Editing a helical minibinder against RsfS

A tryptophan on a beta strand marks this site on the target, the ribosomal silencing factor RsfS from an Erysipelotrichaceae bacterium. The site also takes in an acidic stretch, a hydrophobic loop and a helical patch rich in aromatic side chains. Every structure and outcome below was computed, and none was measured.

Target sequence: MQNQQLLIKQVLSDKKATDIVVFDFKGGLFIHETMIVASVNNTRLLDAISDYVMDALEAKDYPIHHVEGDAECGWILIDTPEILIHLFLEDSRAFYQLDQLWADKKVETYVD

Starting binder, 64 residues: SNEEMIKRLKKYLKFLKKEYKKHQKAVESGKDSEKAARKRKKIMRILKRVMKQVRRAIRKLKAQ

Predicted structure:
Amino acid sequence: MQNQQLLIKQVLSDKKATDIVVFDFKGGLFIHETMIVASVNNTRLLDAISDYVMDALEAKDYPIHHVEGDAECGWILIDTPEILIHLFLEDSRAFYQLDQLWADKKVETYVD
Amino acid sequence: SNEEMIKRLKKYLKFLKKEYKKHQKAVESGKDSEKAARKRKKIMRILKRVMKQVRRAIRKLKAQ
Repeated sequence: MQNQQLLIKQVLSDKKATDIVVFDFKGGLFIHETMIVASVNNTRLLDAISDYVMDALEAKDYPIHHVEGDAECGWILIDTPEILIHLFLEDSRAFYQLDQLWADKKVETYVD
Repeated sequence: SNEEMIKRLKKYLKFLKKEYKKHQKAVESGKDSEKAARKRKKIMRILKRVMKQVRRAIRKLKAQ
């Protein structure tokens, strides 16, 4: 669990995702205890990052339930049993208001 | 409080439903290119999944 979160954060940081934020839903408000949100500045990078994240999870035998969206639509959702991952093009992120909605559940961000 | 969180989630659910319907109407109109329509349908699938998660959270809070 902690190793899965660290793995995802490592990949996102290594591949130059920005504004990487982790939200903690202690007490099980959702099935997912953790949500990770990150931004990417172009569609090619968004596509590559989503592949790297999924490949890293698979290499460690972490299950992936669903993947929705893609780089072309500017939003990718990777649904794992305990961690929900939202990857956005920078311009799309604020529109869907996830950061605002869950501001009080934010547990510090991965910087740079 | 649970009541405040339910109100917050219901407001967000309303926003998500509005966005979903906006895309749905655009696709049904047939005025978009095939590429644009495909993008809308992908966004609609994400919105549907997020709405499902929000509805589940609301039900859980009401049961407490």

In the starting model, binder helix 1 lay against target Leu98, Leu101 and Trp102, while helix 2 ran from the target's acidic stretch, across Trp75, to its loop around Phe30. Each step edited the binder, starting from the best design so far, and was judged against that design.

In the p.Lys42Glu variant, predicted recognition of the target was far poorer. Binder Lys42, on helix 2, had rested against target Asp70 and Cys73 and formed a salt bridge with Asp70. With glutamate there, no reliable binding arrangement emerged. Repulsion between the new carboxylate and the acidic stretch was the likely cause, and the edit was dropped.

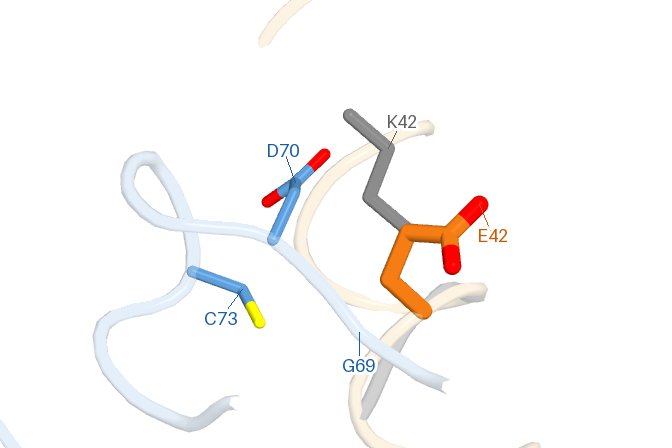
The p.Lys42Glu edit beside target Gly69, Asp70 and Cys73, with the old side chain gray, the new one orange and target residues blue. Dashes in these pictures mark polar contacts in a single prediction; the text goes by what most predictions agree on, which may be fewer bonds.

The next step examined p.Arg8Val + p.Leu9Met, and modelled binding was essentially unaffected. On helix 1, Arg8 had hydrogen bonded to the backbone of target Leu101 and paired with target Asp104, whereas valine only grazed Leu101. Binder Met9 met target Trp102 just as leucine had. The arginine's polar contacts seemed dispensable in this combination, but the pair offered no advantage and was not kept.

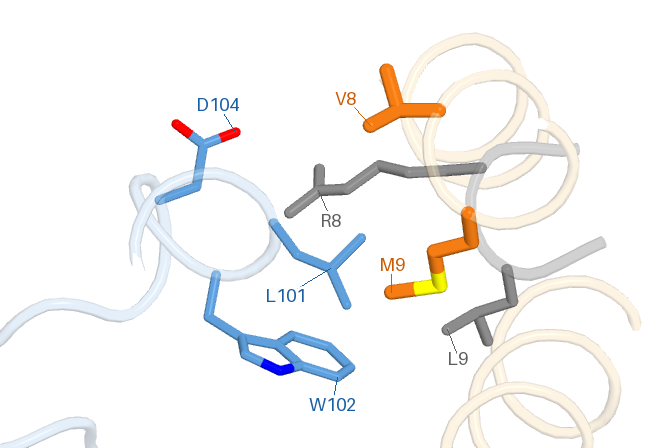
The p.Arg8Val + p.Leu9Met edits near target Leu101, Trp102 and Asp104.

What p.Val50Phe did, basically, was reduce predicted binding. Val50 on helix 2 had only brushed target His86, while the phenylalanine ring reached target Leu84, His86 and Leu98. The added contacts did not explain the loss, though a ring that bulky may have been awkward to accommodate. Valine stayed.

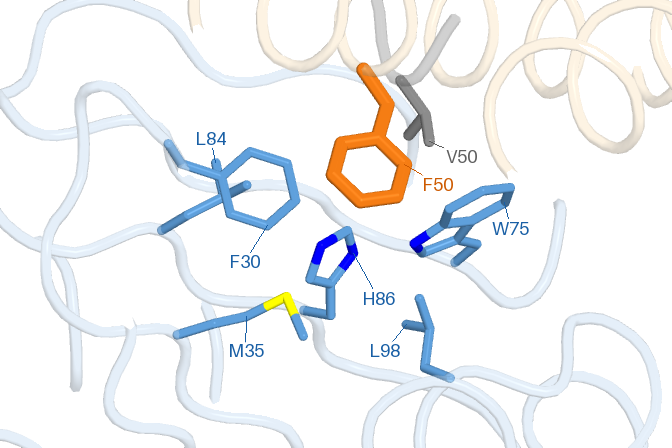
The p.Val50Phe edit among target Trp75, Leu84, His86 and Leu98.

The computed grip of the p.Ala57Leu variant loosened drastically. Ala57, toward the end of helix 2, had sat against target Phe30, and the leucine variant could not be placed on the target with any certainty. A larger hydrophobic group might seem a natural partner for this loop, but leucine's shape probably fitted it poorly. The starting design stood.

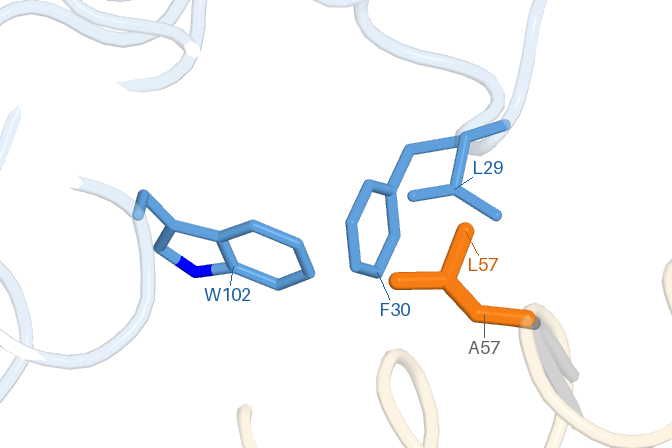
The p.Ala57Leu variant laid onto the earlier design's pose, near target Leu29, Phe30 and Trp102.

Swapping in p.Glu19Tyr + p.Arg49Gly left a much weaker predicted binder. Glu19 on helix 1 had made no consistent contact, but Arg49 on helix 2 had hydrogen bonded to target His66, paired with Glu68 and leaned on Leu77. The variant had no dependable pose. Glycine removes that side chain and tends to destabilize helices, although the new tyrosine could also have been responsible. Neither edit was retained.

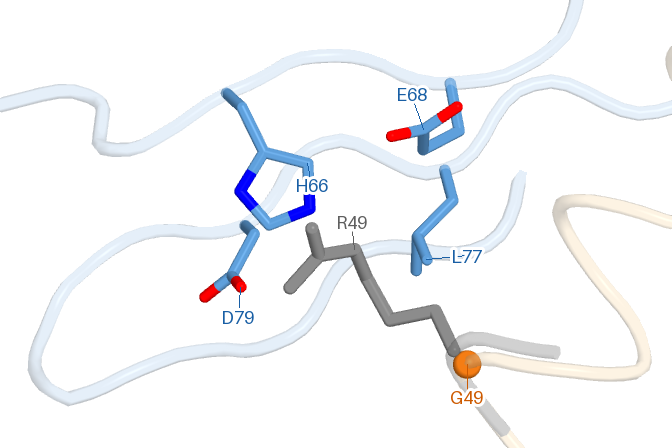
The p.Arg49Gly edit opposite target His66, Glu68, Leu77 and Asp79.

In the p.Ile46Val + p.Gln53Thr variant, modelled recognition was far better. On helix 2, Ile46 had touched target Glu68, Gly69, Trp75 and Leu77, and the smaller valine kept Glu68 and Trp75. Binder Gln53 had skimmed target Phe30 and its surroundings, whereas threonine settled against that ring. Binder Lys42 lost its salt bridge to target Asp70, so that pairing was apparently optional. Shorter side chains may have let the helix seat more comfortably, but the credit could not be divided. This became the best design so far.

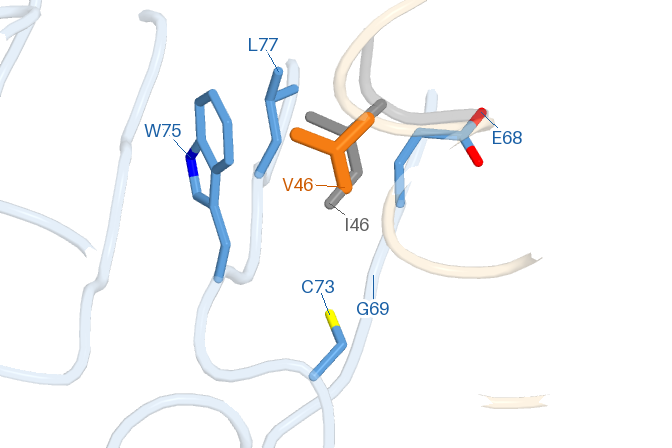
The p.Ile46Val edit beside target Glu68, Gly69, Trp75 and Leu77.

The following step examined p.Ile43Val + p.Val46Ala, and predicted binding was greatly diminished. Both edits trimmed helix 2. Binder Val43 still reached target Cys73, as isoleucine had, while Ala46 held on to target Trp75 but lost Glu68. The trimming probably left the interface underfilled, and the return of the binder's salt bridge to target Asp70 did not compensate. The pair was discarded.

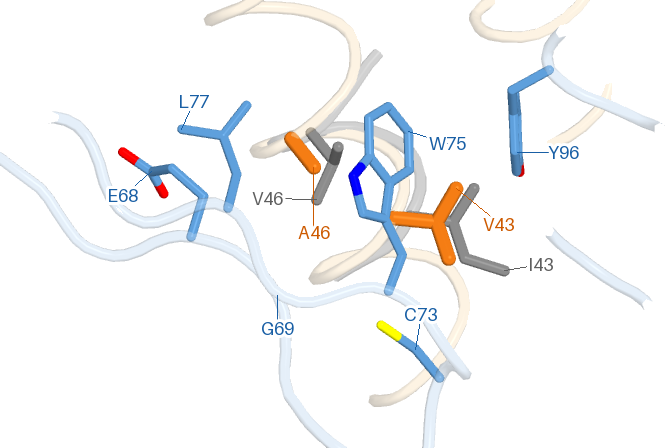
The p.Ile43Val + p.Val46Ala edits near target Glu68, Cys73, Trp75 and Tyr96.

The effect of p.Tyr12Arg + p.Ile43Met was to reduce computed binding. Tyr12 on helix 1 had lain against target Leu98 and Leu101 and hydrogen bonded to the backbone of Tyr96. Arginine kept that bond and added one to target Gln97, but gave up Leu98. Binder Met43 extended to target Trp75, while neighboring Lys42 lost its close packing. Poorer nonpolar fit may have outweighed the new polar contacts, though neither edit was isolated. Both were set aside.

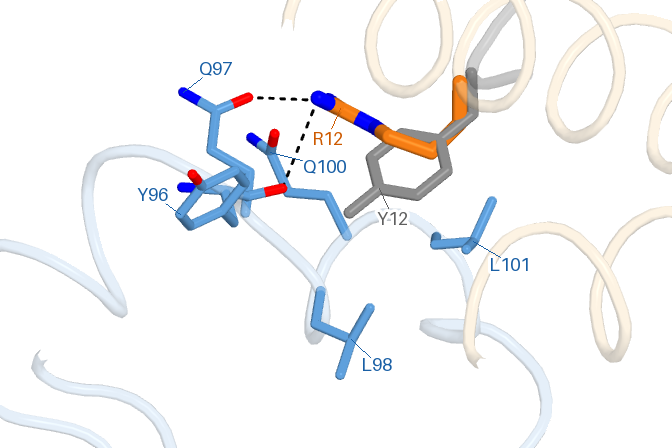
The p.Tyr12Arg edit beside target Tyr96, Gln97, Leu98 and Leu101.

The predicted grip of the p.Tyr12Ala variant loosened sharply. Alanine still touched target Leu101, but both the contact with Leu98 and the hydrogen bond to the Tyr96 backbone disappeared. This single edit suggested that tyrosine suited the spot by offering a broad ring to the leucines and a hydroxyl to the backbone. Binder Tyr12 was kept.

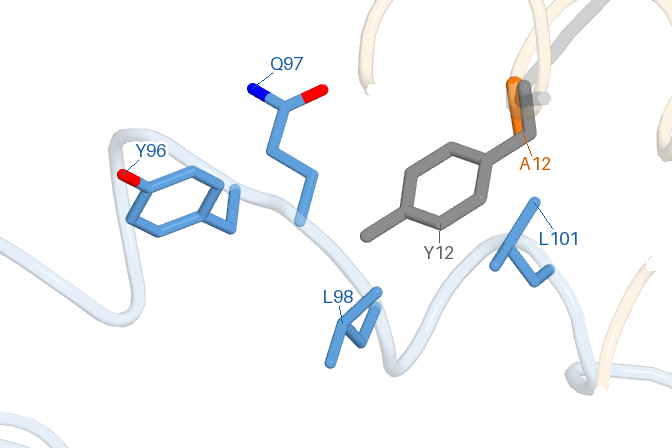
The p.Tyr12Ala edit with target Tyr96, Gln97, Leu98 and Leu101.

Introducing p.Glu19Asn + p.Arg56Ser gave a much weaker binder in the model. In the best design so far, Glu19 touched target Phe95, and asparagine did likewise. Arg56 on helix 2 had lain along target Ile31, whereas serine found no lasting partner. Losing arginine's long, partly nonpolar side chain was a plausible cause, but the lost charge at binder position 19 could not be excluded. Neither edit went forward.

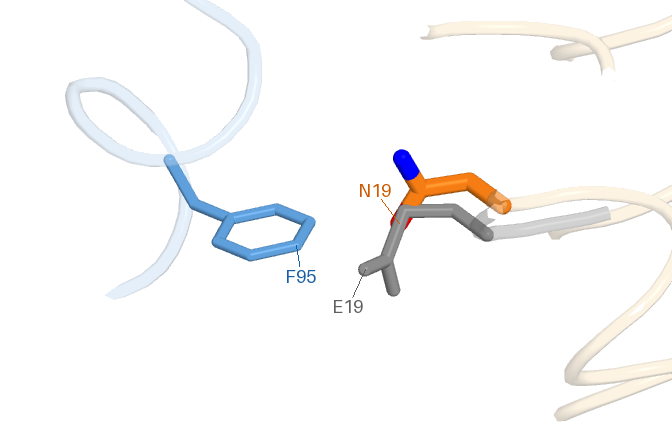
The p.Glu19Asn edit next to target Phe95.

In the p.Val46Ala variant, computed recognition was far poorer. Alanine again kept target Trp75 and lost Glu68, and over on helix 1, Tyr12 lost its hydrogen bond to the target backbone. This edit was therefore damaging even without its earlier partner, p.Ile43Val. A lone methyl group appeared too small for the space, and Val46 remained in the binder.

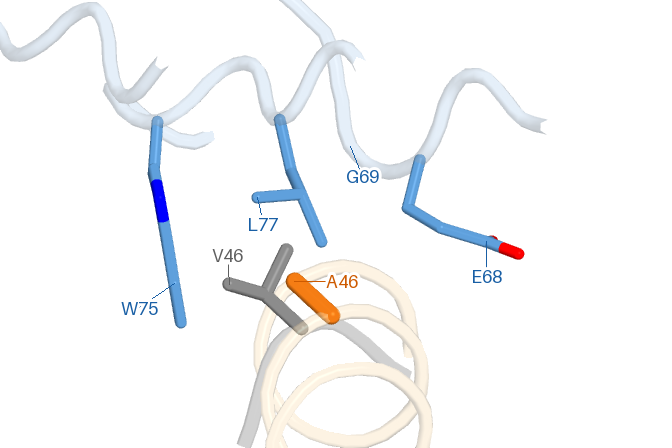
The p.Val46Ala edit opposite target Glu68, Gly69, Trp75 and Leu77.

Another step examined p.Phe15Pro + p.Arg38Met, and modelled binding was severely diminished. Phe15 on helix 1 had nestled against target Phe95 and Tyr96, and Arg38 on helix 2 had formed a salt bridge with target Glu72. Neither replacement held a contact. Proline also disrupts helices, so lost aromatic packing, lost charge and a distorted backbone could all have contributed. The edits were dropped.

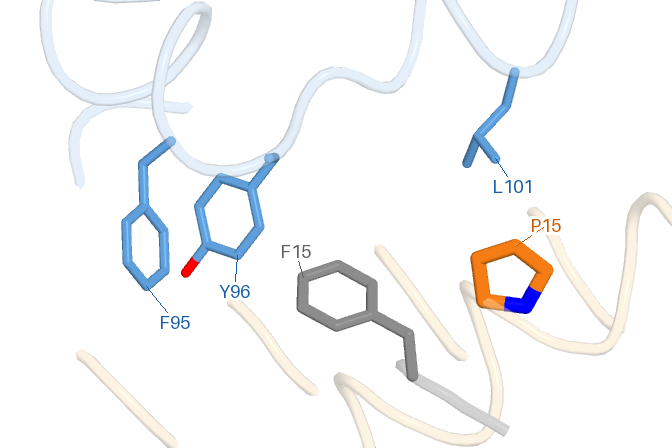
The p.Phe15Pro edit near target Phe95, Tyr96 and Leu101.

What p.Ile43Leu did was boost predicted binding. Isoleucine at this helix 2 position had contacted target Cys73, and leucine kept that contact while also reaching Tyr96. The two side chains are the same size, so branching farther from the backbone probably brought a methyl group within reach of the ring. Although binder Leu47 lost touch with target Trp75, this became the best design so far.

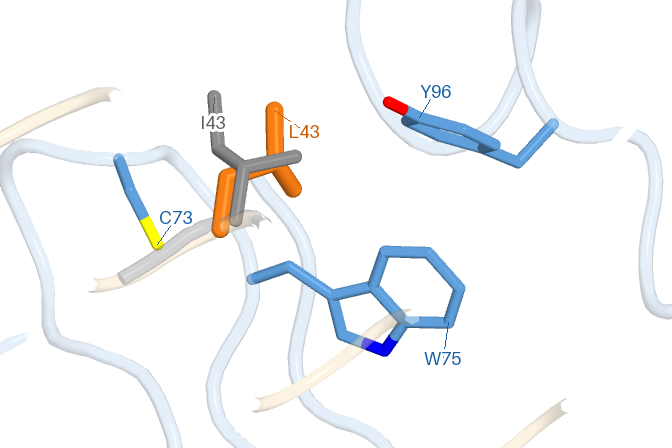
The p.Ile43Leu edit among target Cys73, Trp75 and Tyr96.

The modelled grip of the p.Arg8Asn + p.Ala57Glu variant loosened greatly. The binder adopted a different pose, with its position 8 leaving target Leu101 and Asp104 for Phe30 and the backbone of Leu29. Binder position 57 moved from target Leu29 and Phe30 to Ile31. A charge beside the hydrophobic loop may have disfavored the old arrangement, but the paired edits left that uncertain. Neither was kept.

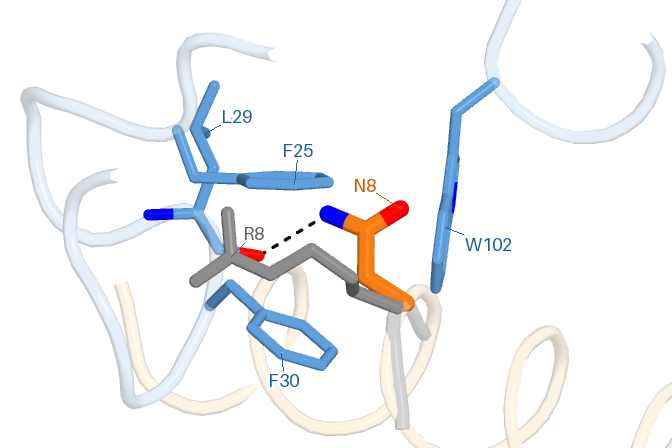
The p.Arg8Asn edit, with the old binder laid onto the new pose, near target Phe25, Leu29, Phe30 and Trp102.

Swapping in p.Arg49Val left a binder predicted to be about equally good. Valine preserved the contact with target Leu77 while giving up arginine's hydrogen bond to His66 and salt bridge with Glu68. Those polar links looked important, yet apparently added little net benefit, as often happens where water competes for the same groups. With no clear gain, binder Arg49 stayed.

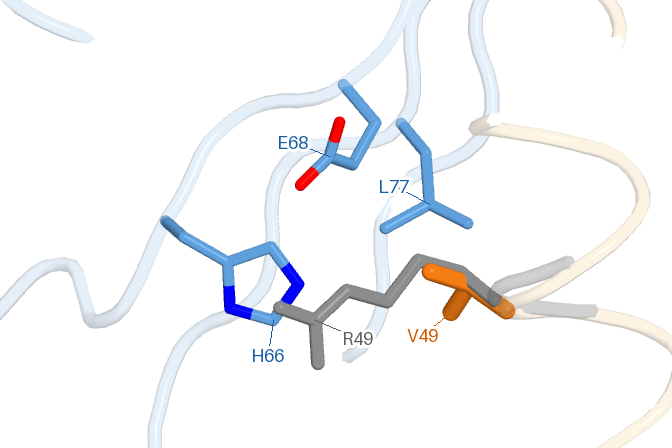
The p.Arg49Val edit beside target His66, Glu68 and Leu77.

In the p.Glu19Asp + p.Ala57Asn variant, predicted recognition was better. The shorter Asp19 on helix 1 kept target Phe95 and now also touched and hydrogen bonded to Tyr96. On helix 2, Asn57 kept target Phe30, traded Leu29 for Ile31, and hydrogen bonded to the Ile31 backbone. Even a hydrophobic loop has polar backbone groups, which may be why a small amide fitted. Either edit or both could have produced the gain, and both entered the best design so far.

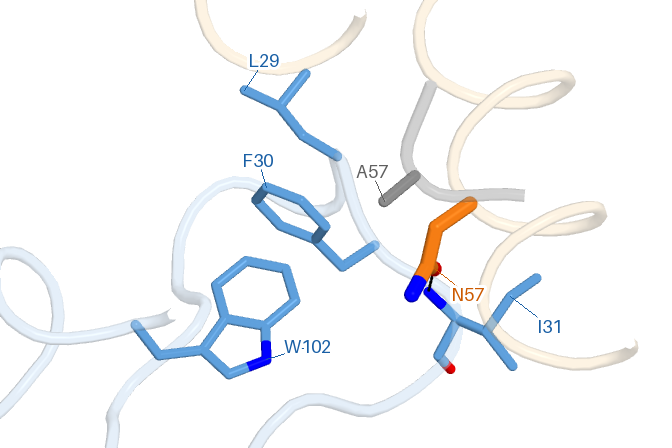
The p.Ala57Asn edit among target Leu29, Phe30, Ile31 and Trp102.

The next step examined p.Arg49Asn + p.Asn57Ile, and computed binding was diminished. Binder Asn49 retained target Leu77 and the hydrogen bond to His66, but lost Glu68. Binder Ile57 made nonpolar contact with target Leu29, Phe30 and Trp102, at the cost of the backbone bond to Ile31. Since valine had been tolerated at binder position 49, the lost backbone bond was the likelier cause, though this step did not isolate it. The pair was not adopted.

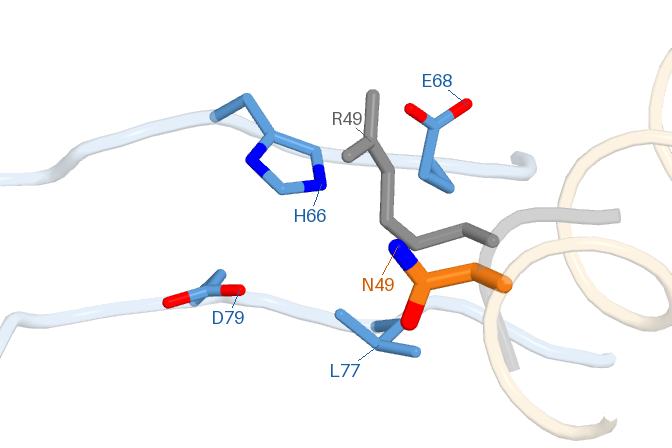
The p.Arg49Asn edit opposite target His66, Glu68, Leu77 and Asp79.

The best design overall carried p.Glu19Asp + p.Ile43Leu + p.Ile46Val + p.Gln53Thr + p.Ala57Asn. It was predicted to bind far better than the starting design, and its interface was modelled with confidence.

Final sequence: SNEEMIKRLKKYLKFLKKDYKKHQKAVESGKDSEKAARKRKKLMRVLKRVMKTVRRNIRKLKAQ

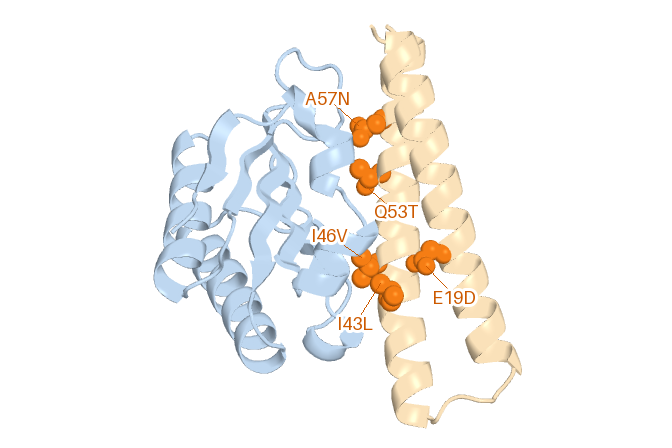
The whole final complex, with the target pale blue, the binder pale orange and the side chains that differ from the start as orange spheres.

For this target, the predictions favored closely fitted, medium-sized hydrophobic side chains on binder helix 2 around target Trp75: leucine at 43 and valine at 46 and 50, alongside the untested Leu47. On helix 1, they favored Tyr12 against target Leu98, Leu101 and the Tyr96 backbone. With less certainty, because the evidence came from paired edits, they favored binder Phe15 and Asp19 beside target Phe95 and Tyr96, and binder Thr53, Arg56 and a hydrogen-bonding Asn57 toward the target's Phe30 loop.

The binder's salt bridges from positions 8 and 49 looked replaceable, and extra contacts alone did not guarantee a better prediction. The binder changes to avoid were an acid at 42, alanine at 12 or 46, a bulky ring at 50 and leucine at 57. Proline at 15, glycine at 49 and glutamate or isoleucine at 57 were also suspect, although each was tried only alongside another edit.